# Reading the interface between a minibinder and ribosomal protein eL31

The target, large ribosomal subunit protein eL31: MPENNQKVEPKEEEVKIRELTINIRDKVLKAPLNRRAKKAIKSLRETIERIIKGKKVKISARLNEFVWSRGIKKPPTKISVKIIEKENEAYVDINK

The starting minibinder, 63 residues long: MREQLERIARRIIEDFPDLSPDEKLDILRDFRDDLVENMEMSEEERRELSEAFEEVAREILNS

Co-folded model of the target and the binder:
């Protein structure tokens, strides 16, 4: 619901939005089958941390479940994401 | 929250029928740890996760 009769002050800090497709296949395939989903999340986070240096990366519950639910032996390895960069952190969600 | 854990537990059992219950539980712990590390949770949500995890873990140990 908009605040219909008042000027909207900036609610939060300025945010920057990026959309990327990240390929983690080579890293995921190095892990044993029972650790590939975990490796996928780790590899995804590390790749994004390298891109947005100096910010803490948080992965959404939706993206986490997407990776884990596709098959633990064969998680997705090419993932389109939306990165919402804030002052000290970046939030990463799946980009359909 | 419980539905997510149950869905992942069923996937673990399906994907790794030959692992011991303890090995399957290690994988479920990995999923729980990813949730905790990646999400900001209220105190209530943490309690719900812990309770749901224990219930689902018991199902794996009994399988």
């Amino acid at each position: 619901m908009p605040e219909n009769n008042q000027k909207v002050e900036p609610k939060e800090e300025e945010v920057k939005i990026r959309e990327l497709t990240i390929n983690i296949r080579d890293k995921v395939l190095k892990a044993p089958l029972n650790r590939r989903a975990k490796k996928a999340i780790k590899s995804l986070r590390e790749t994004i941390e390298r891109i947005i240096k100096g910010k803490k990366v948080k992965i959404s519950a939706r993206l986490n479940e997407f990776v884990w639910s596709r098959g633990i032996k064969k998680p997705p390895t090419k993932i389109s994401v939306k990165i919402i960069e804030k002052e000290n952190e970046a939030y990463v969600d799946i980009n359909k | 929250m419980r539905e997510q854990l149950e869905r992942i537990a069923r996937r673990i059992i399906e994907d790794f029928p030959d692992l011991s219950p303890d090995e399957k539980l290690d994988i479920l712990r990995d999923f729980r740890d990813d949730l905790v590390e990646n999400m900001e949770m209220s105190e209530e949500e943490r309690r719900e996760l812990s309770e749901a995890f224990e219930e689902v873990a018991r199902e794996i140990l009994n399988s």

The site centers on target W68, which meets I8 from the binder's first helix and I27, D30, F31 and D34 from its second. Nearby, binder R11, I12, D15 and F16 lie along the target loop G71–K73. Salt bridges join binder R7 to target E65 and binder D30 to target R35 and K38, while the end of the second helix reaches target R45, K58 and I59.

All structures and outcomes here are computed by a model, and none is measured. Each mutant makes one replacement in the parent sequence, meaning the best design so far, and is compared with it.

## F16→Y

What happens when binder loop residue F16 gains a hydroxyl group?

Prediction: F16→Y is far less likely to bind, by the model. Phenylalanine nestles among target L33, N34, I72 and K73, whereas the tyrosine mutant cannot be placed with confidence. This niche may tolerate a polar tip poorly, although there is no reliable structure to show it. F16 stays.

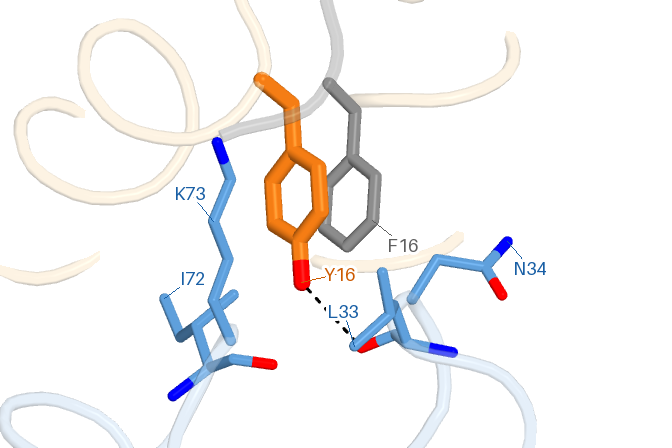
F16→Y beside target L33, N34, I72 and K73, with the old side chain gray, the new one orange and target residues blue. Throughout, dashed lines are the polar contacts of just the one model drawn; the discussion ignores those that don't recur across predictions.

## L61→E

Does a negative charge in place of L61, on the binder's third helix, matter?

Prediction: With L61→E, predicted binding is about the same. Neither side chain keeps a contact with the target, which probably explains the indifference. Elsewhere, binder E37 stops resting against target R45. The parent sequence keeps leucine.

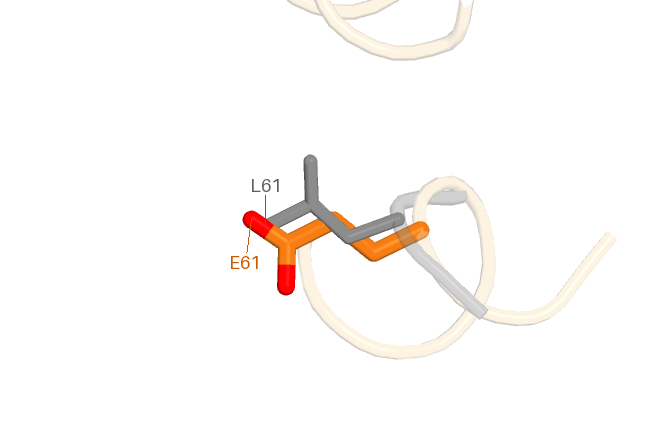
L61→E, with no target residue near enough to draw.

## I8→L

What if I8, on the binder's first helix, becomes its isomer leucine?

Prediction: I8→L is computed to be roughly neutral. Leucine still touches target W68 and also reaches I72, but binder R11 and D15 lose interactions with I72. The gains and losses may cancel, and I8 is retained.

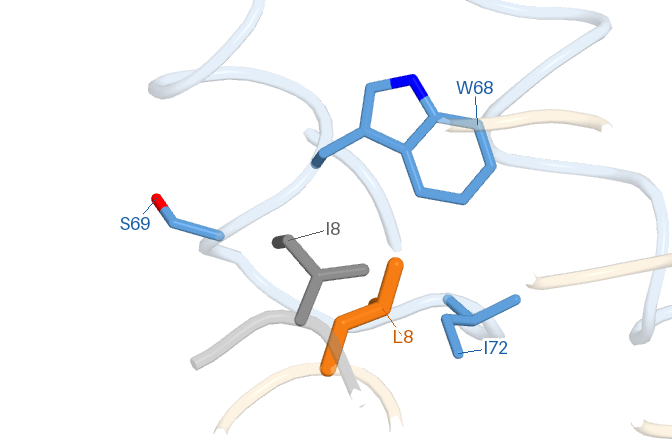
I8→L with target W68, S69 and I72.

## F16→E

How does the binder fare with an acid in place of the ring at position 16?

Prediction: F16→E underperforms in silico. Glutamate still touches target I72 and forms a salt bridge with K73, but it gives up L33 and N34, and binder D15 loses its hydrogen bonds to the target loop. Both replacements here suggest a preference for a nonpolar ring, though the contacts do not explain why tyrosine costs more. Phenylalanine remains.

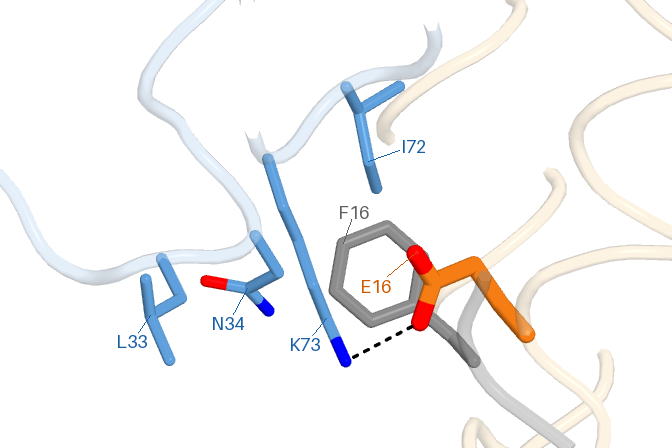
F16→E among target L33, N34, I72 and K73.

## D15→E

What does one more methylene do for D15, at the end of the binder's first helix?

Prediction: Predicted affinity is higher with D15→E. Aspartate already hydrogen-bonds to the backbone of target I72 and, through its own backbone, to K73. Glutamate keeps those bonds, adds one to the K73 backbone, and lies against G71 and I72 instead of K73. Its longer reach seems to suit this loop, even though binder I12 loses its packing with target I72, and binder E37 with target R45. E15 enters the parent sequence.

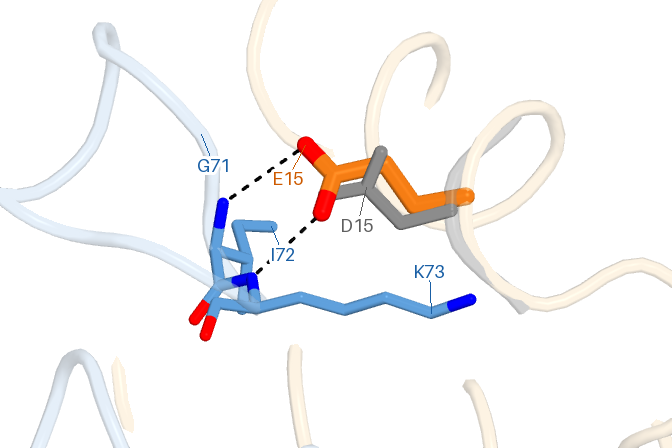
D15→E alongside target G71, I72 and K73.

## Q4→M

Does it matter if polar Q4, early in the binder's first helix, becomes methionine?

Prediction: Q4→M performs about as well as the parent sequence in silico. Either side chain leans on target E65. Binder I8, I12 and L35 pick up contacts with target S69, I72 and N64, respectively, so extra contacts alone need not improve a prediction. Q4 is kept.

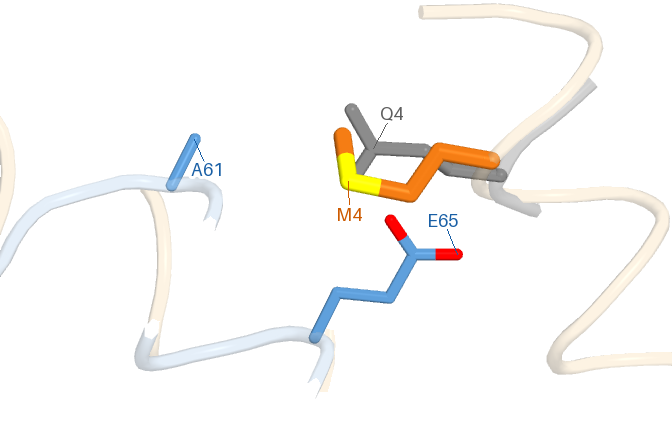
Q4→M near target A61 and E65.

## E15→G

What follows if binder position 15 has no side chain at all?

Prediction: E15→G is computed to be highly unfavorable. Glycine has no carboxylate to bond with the backbone of target I72 and K73, and the model finds no dependable arrangement for the complex. Losing those bonds is a plausible cause, though glycine may also loosen the helix. The parent sequence retains E15.

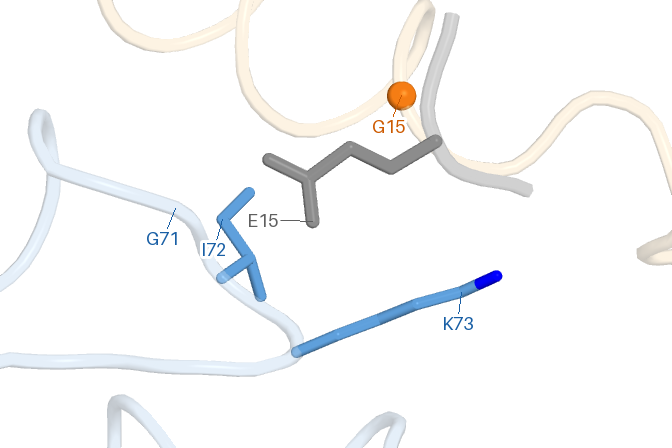
E15→G laid onto the parent's pose, with target G71, I72 and K73.

## N38→T

How does the model respond to threonine in place of N38, at the end of the binder's second helix?

Prediction: N38→T outperforms the parent sequence in silico. Asparagine touches only target I59 in the parent, while threonine also meets S60, A61 and N64. Binder M39 gives up its own contact with A61. A compact, branched side chain probably fits this surface more closely, and T38 is carried forward.

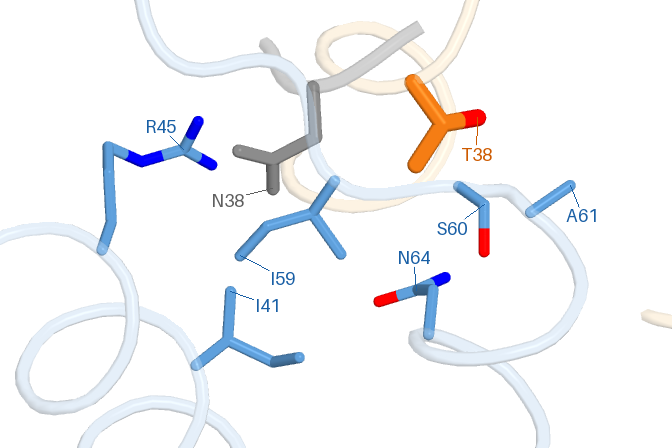
N38→T with target I41, R45, I59, S60, A61 and N64.

## E37→N

Next door, what if binder E37 becomes shorter and uncharged?

Prediction: E37→N leaves predicted affinity essentially unchanged. Although E37 forms a salt bridge with target R45 in the starting design, it now only grazes R45 and K58, as does asparagine. Its charge appears to contribute little in this setting. E37 stays.

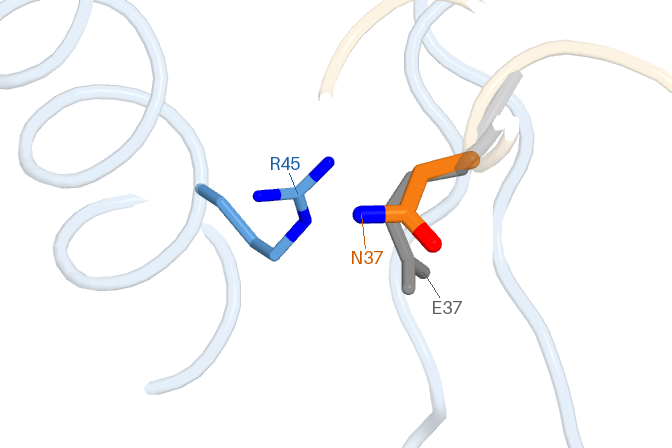
E37→N near target R45.

## F31→E

What comes of exchanging F31, in the binder's second helix, for glutamate?

Prediction: Predicted binding is much weaker with F31→E. Phenylalanine rests against target W68 in the middle of the site, and without it the model cannot settle on a trustworthy pose. Burying a charge where a nonpolar ring belongs is likely to be costly, for the interface or for the binder's own fold. The mutant is set aside.

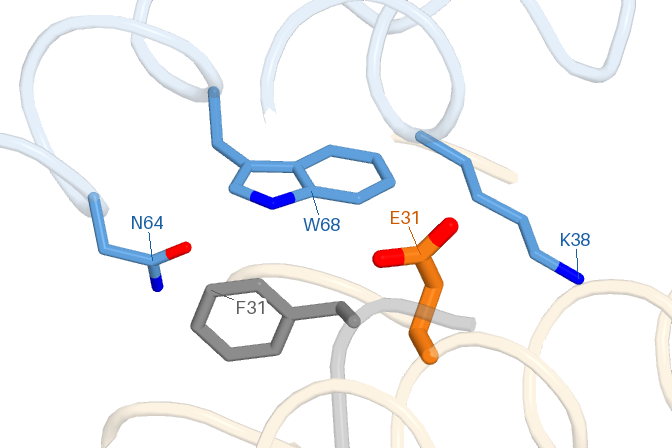
F31→E with target K38, N64 and W68.

## D34→T

One turn along the helix, what does threonine do in place of binder D34?

Prediction: By the model, D34→T is about as likely to bind as the parent sequence. Aspartate touches target I41 and hydrogen-bonds to W68, while threonine keeps only I41. Binder T38 trades some packing for hydrogen bonds with target I59 and N64, and binder L35 reaches N64, which may compensate. D34 is retained.

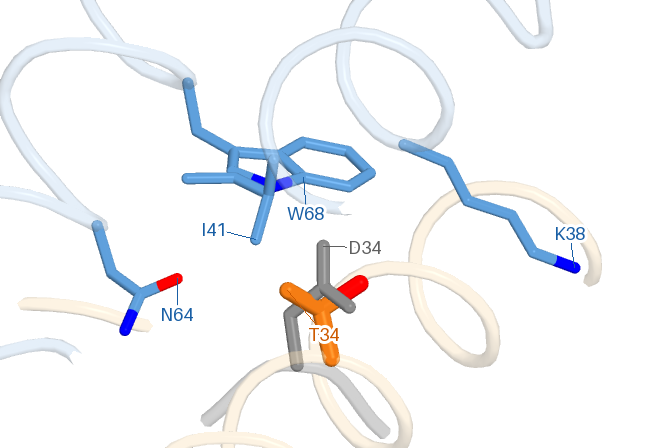
D34→T among target K38, I41, N64 and W68.

## D34→E

What if binder D34 keeps its charge but grows longer?

Prediction: D34→E has lower predicted affinity. Glutamate touches target I41 and N64 and forms a salt bridge with R45, while binder E40 pairs with target K58. However, the hydrogen bond to W68 disappears, and binder T38 leaves target S60 and A61 without gaining the hydrogen bonds seen with D34→T. The extra length may disturb the local fit, and the replacement is dropped.

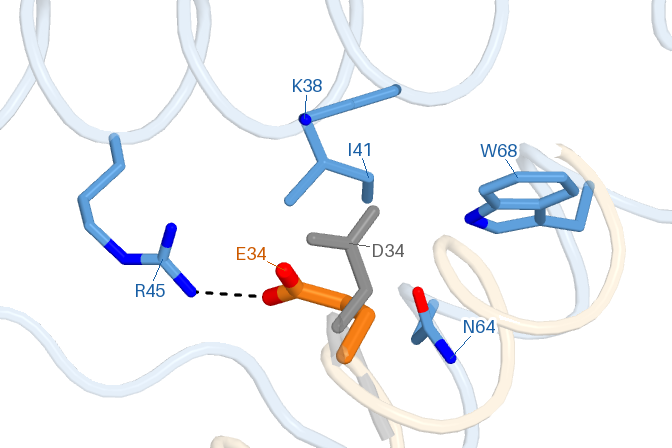
D34→E with target K38, I41, R45, N64 and W68.

## D34→S

And how does a small serine fare at the same position?

Prediction: D34→S is computed to be unfavorable. Serine hydrogen-bonds to target N64 and touches W68, but loses I41 and the hydrogen bond to W68. Binder T38 again leaves target S60 and A61. Together, the mutants suggest that position 34 needs a compact side chain that still reaches I41, as aspartate and threonine do. Aspartate stays.

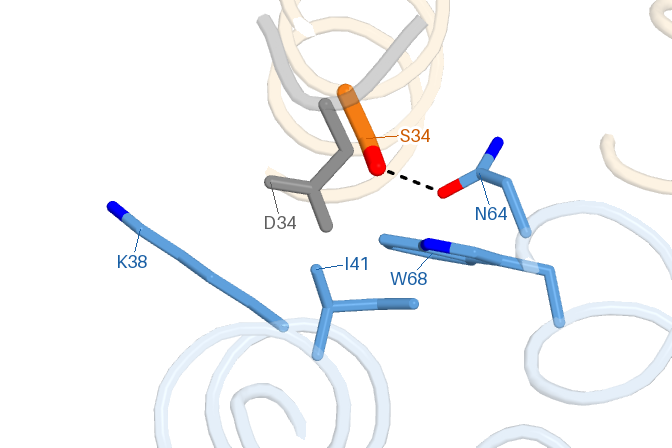
D34→S beside target K38, I41, N64 and W68.

## M39→F

What does an aromatic ring do at M39, in the loop after the binder's second helix?

Prediction: M39→F is less likely to bind, by the model. Methionine only brushes target K58, whereas phenylalanine sits against A61. Binder E37 and E40 gain salt bridges with target R45 and K58, but binder T38 loses target S60. The ring may crowd T38, though the contacts give no clear explanation. M39 remains.

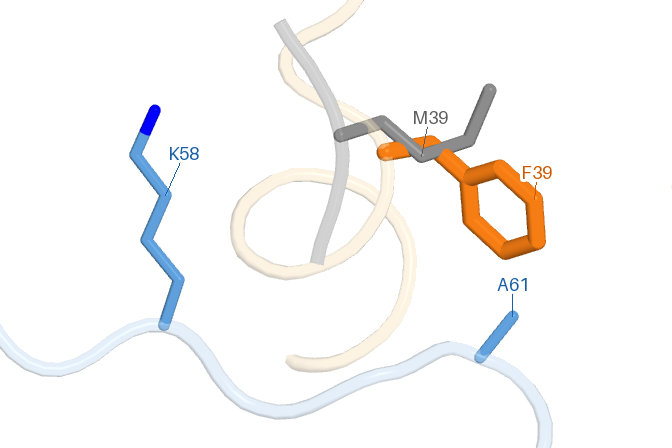
M39→F near target K58 and A61.

## E40→V

In the same binder loop, what happens when acidic E40 becomes valine?

Prediction: E40→V gives stronger predicted binding. Glutamate scarcely reaches target K58, and valine makes no lasting contact, so the contacts do not explain the gain. E40 lies near target E89 in the starting design, which makes relief of charge repulsion one possibility. V40 joins the parent sequence.

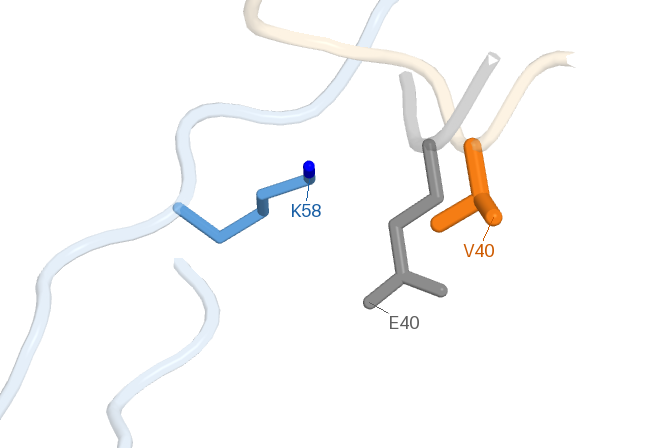
E40→V with target K58.

## D22→E

Does lengthening D22, near the start of the binder's second helix, make a difference?

Prediction: D22→E roughly matches the parent sequence in silico. Neither acid steadily engages the target. Binder E37 loses its backbone hydrogen bond to target K58 at no evident cost, and D22 is kept.

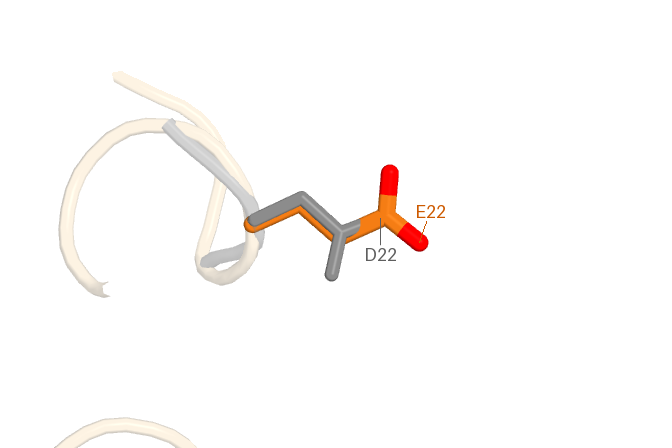
D22→E, with no target residue within drawing range.

## The design with D15→E, N38→T and E40→V

The best design overall: MREQLERIARRIIEEFPDLSPDEKLDILRDFRDDLVETMVMSEEERRELSEAFEEVAREILNS

With these three replacements, predicted binding is far stronger than at the start, and the model is confident in the interface.

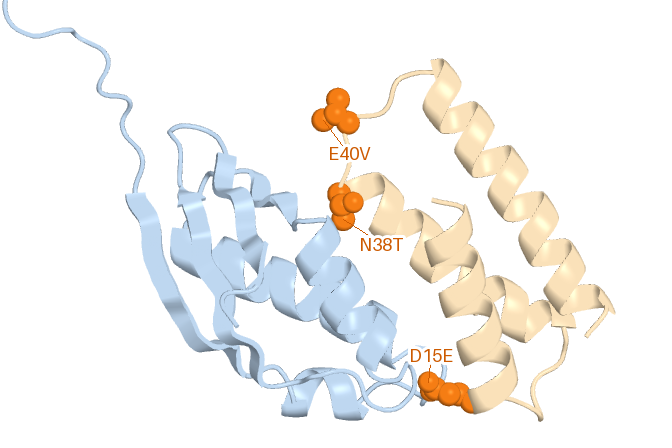
The whole final complex, with the target pale blue, the binder pale orange and side chains that differ from the start as orange spheres.

## What eL31 wants from a binder

The predictions favor a nonpolar center, with binder I8, I27 and F31 around target W68 and binder F16 among target L33, N34, I72 and K73. Leucine is tolerated at position 8. Around this center, the modelled interface keeps salt bridges from binder R7, D30 and D34 to target E65, R35 and K38, respectively, and a hydrogen bond from binder R11 to the target S69 backbone. Binder R7, R11, I27 and D30 are untested by replacement.

At the edges, the model prefers side chains of suitable reach and shape: glutamate at binder position 15 for the target's loop backbone, aspartate or threonine at 34 against target I41, and threonine at 38 against target S60, A61 and N64. It also favors valine over glutamate at 40, for uncertain reasons.

The predictions argue against tyrosine or glutamate at binder position 16, glycine at 15, glutamate at 31, glutamate or serine at 34, and phenylalanine at 39. Several of these add salt bridges and still underperform in silico, so preserving the existing fit appears to matter more than adding charge pairs.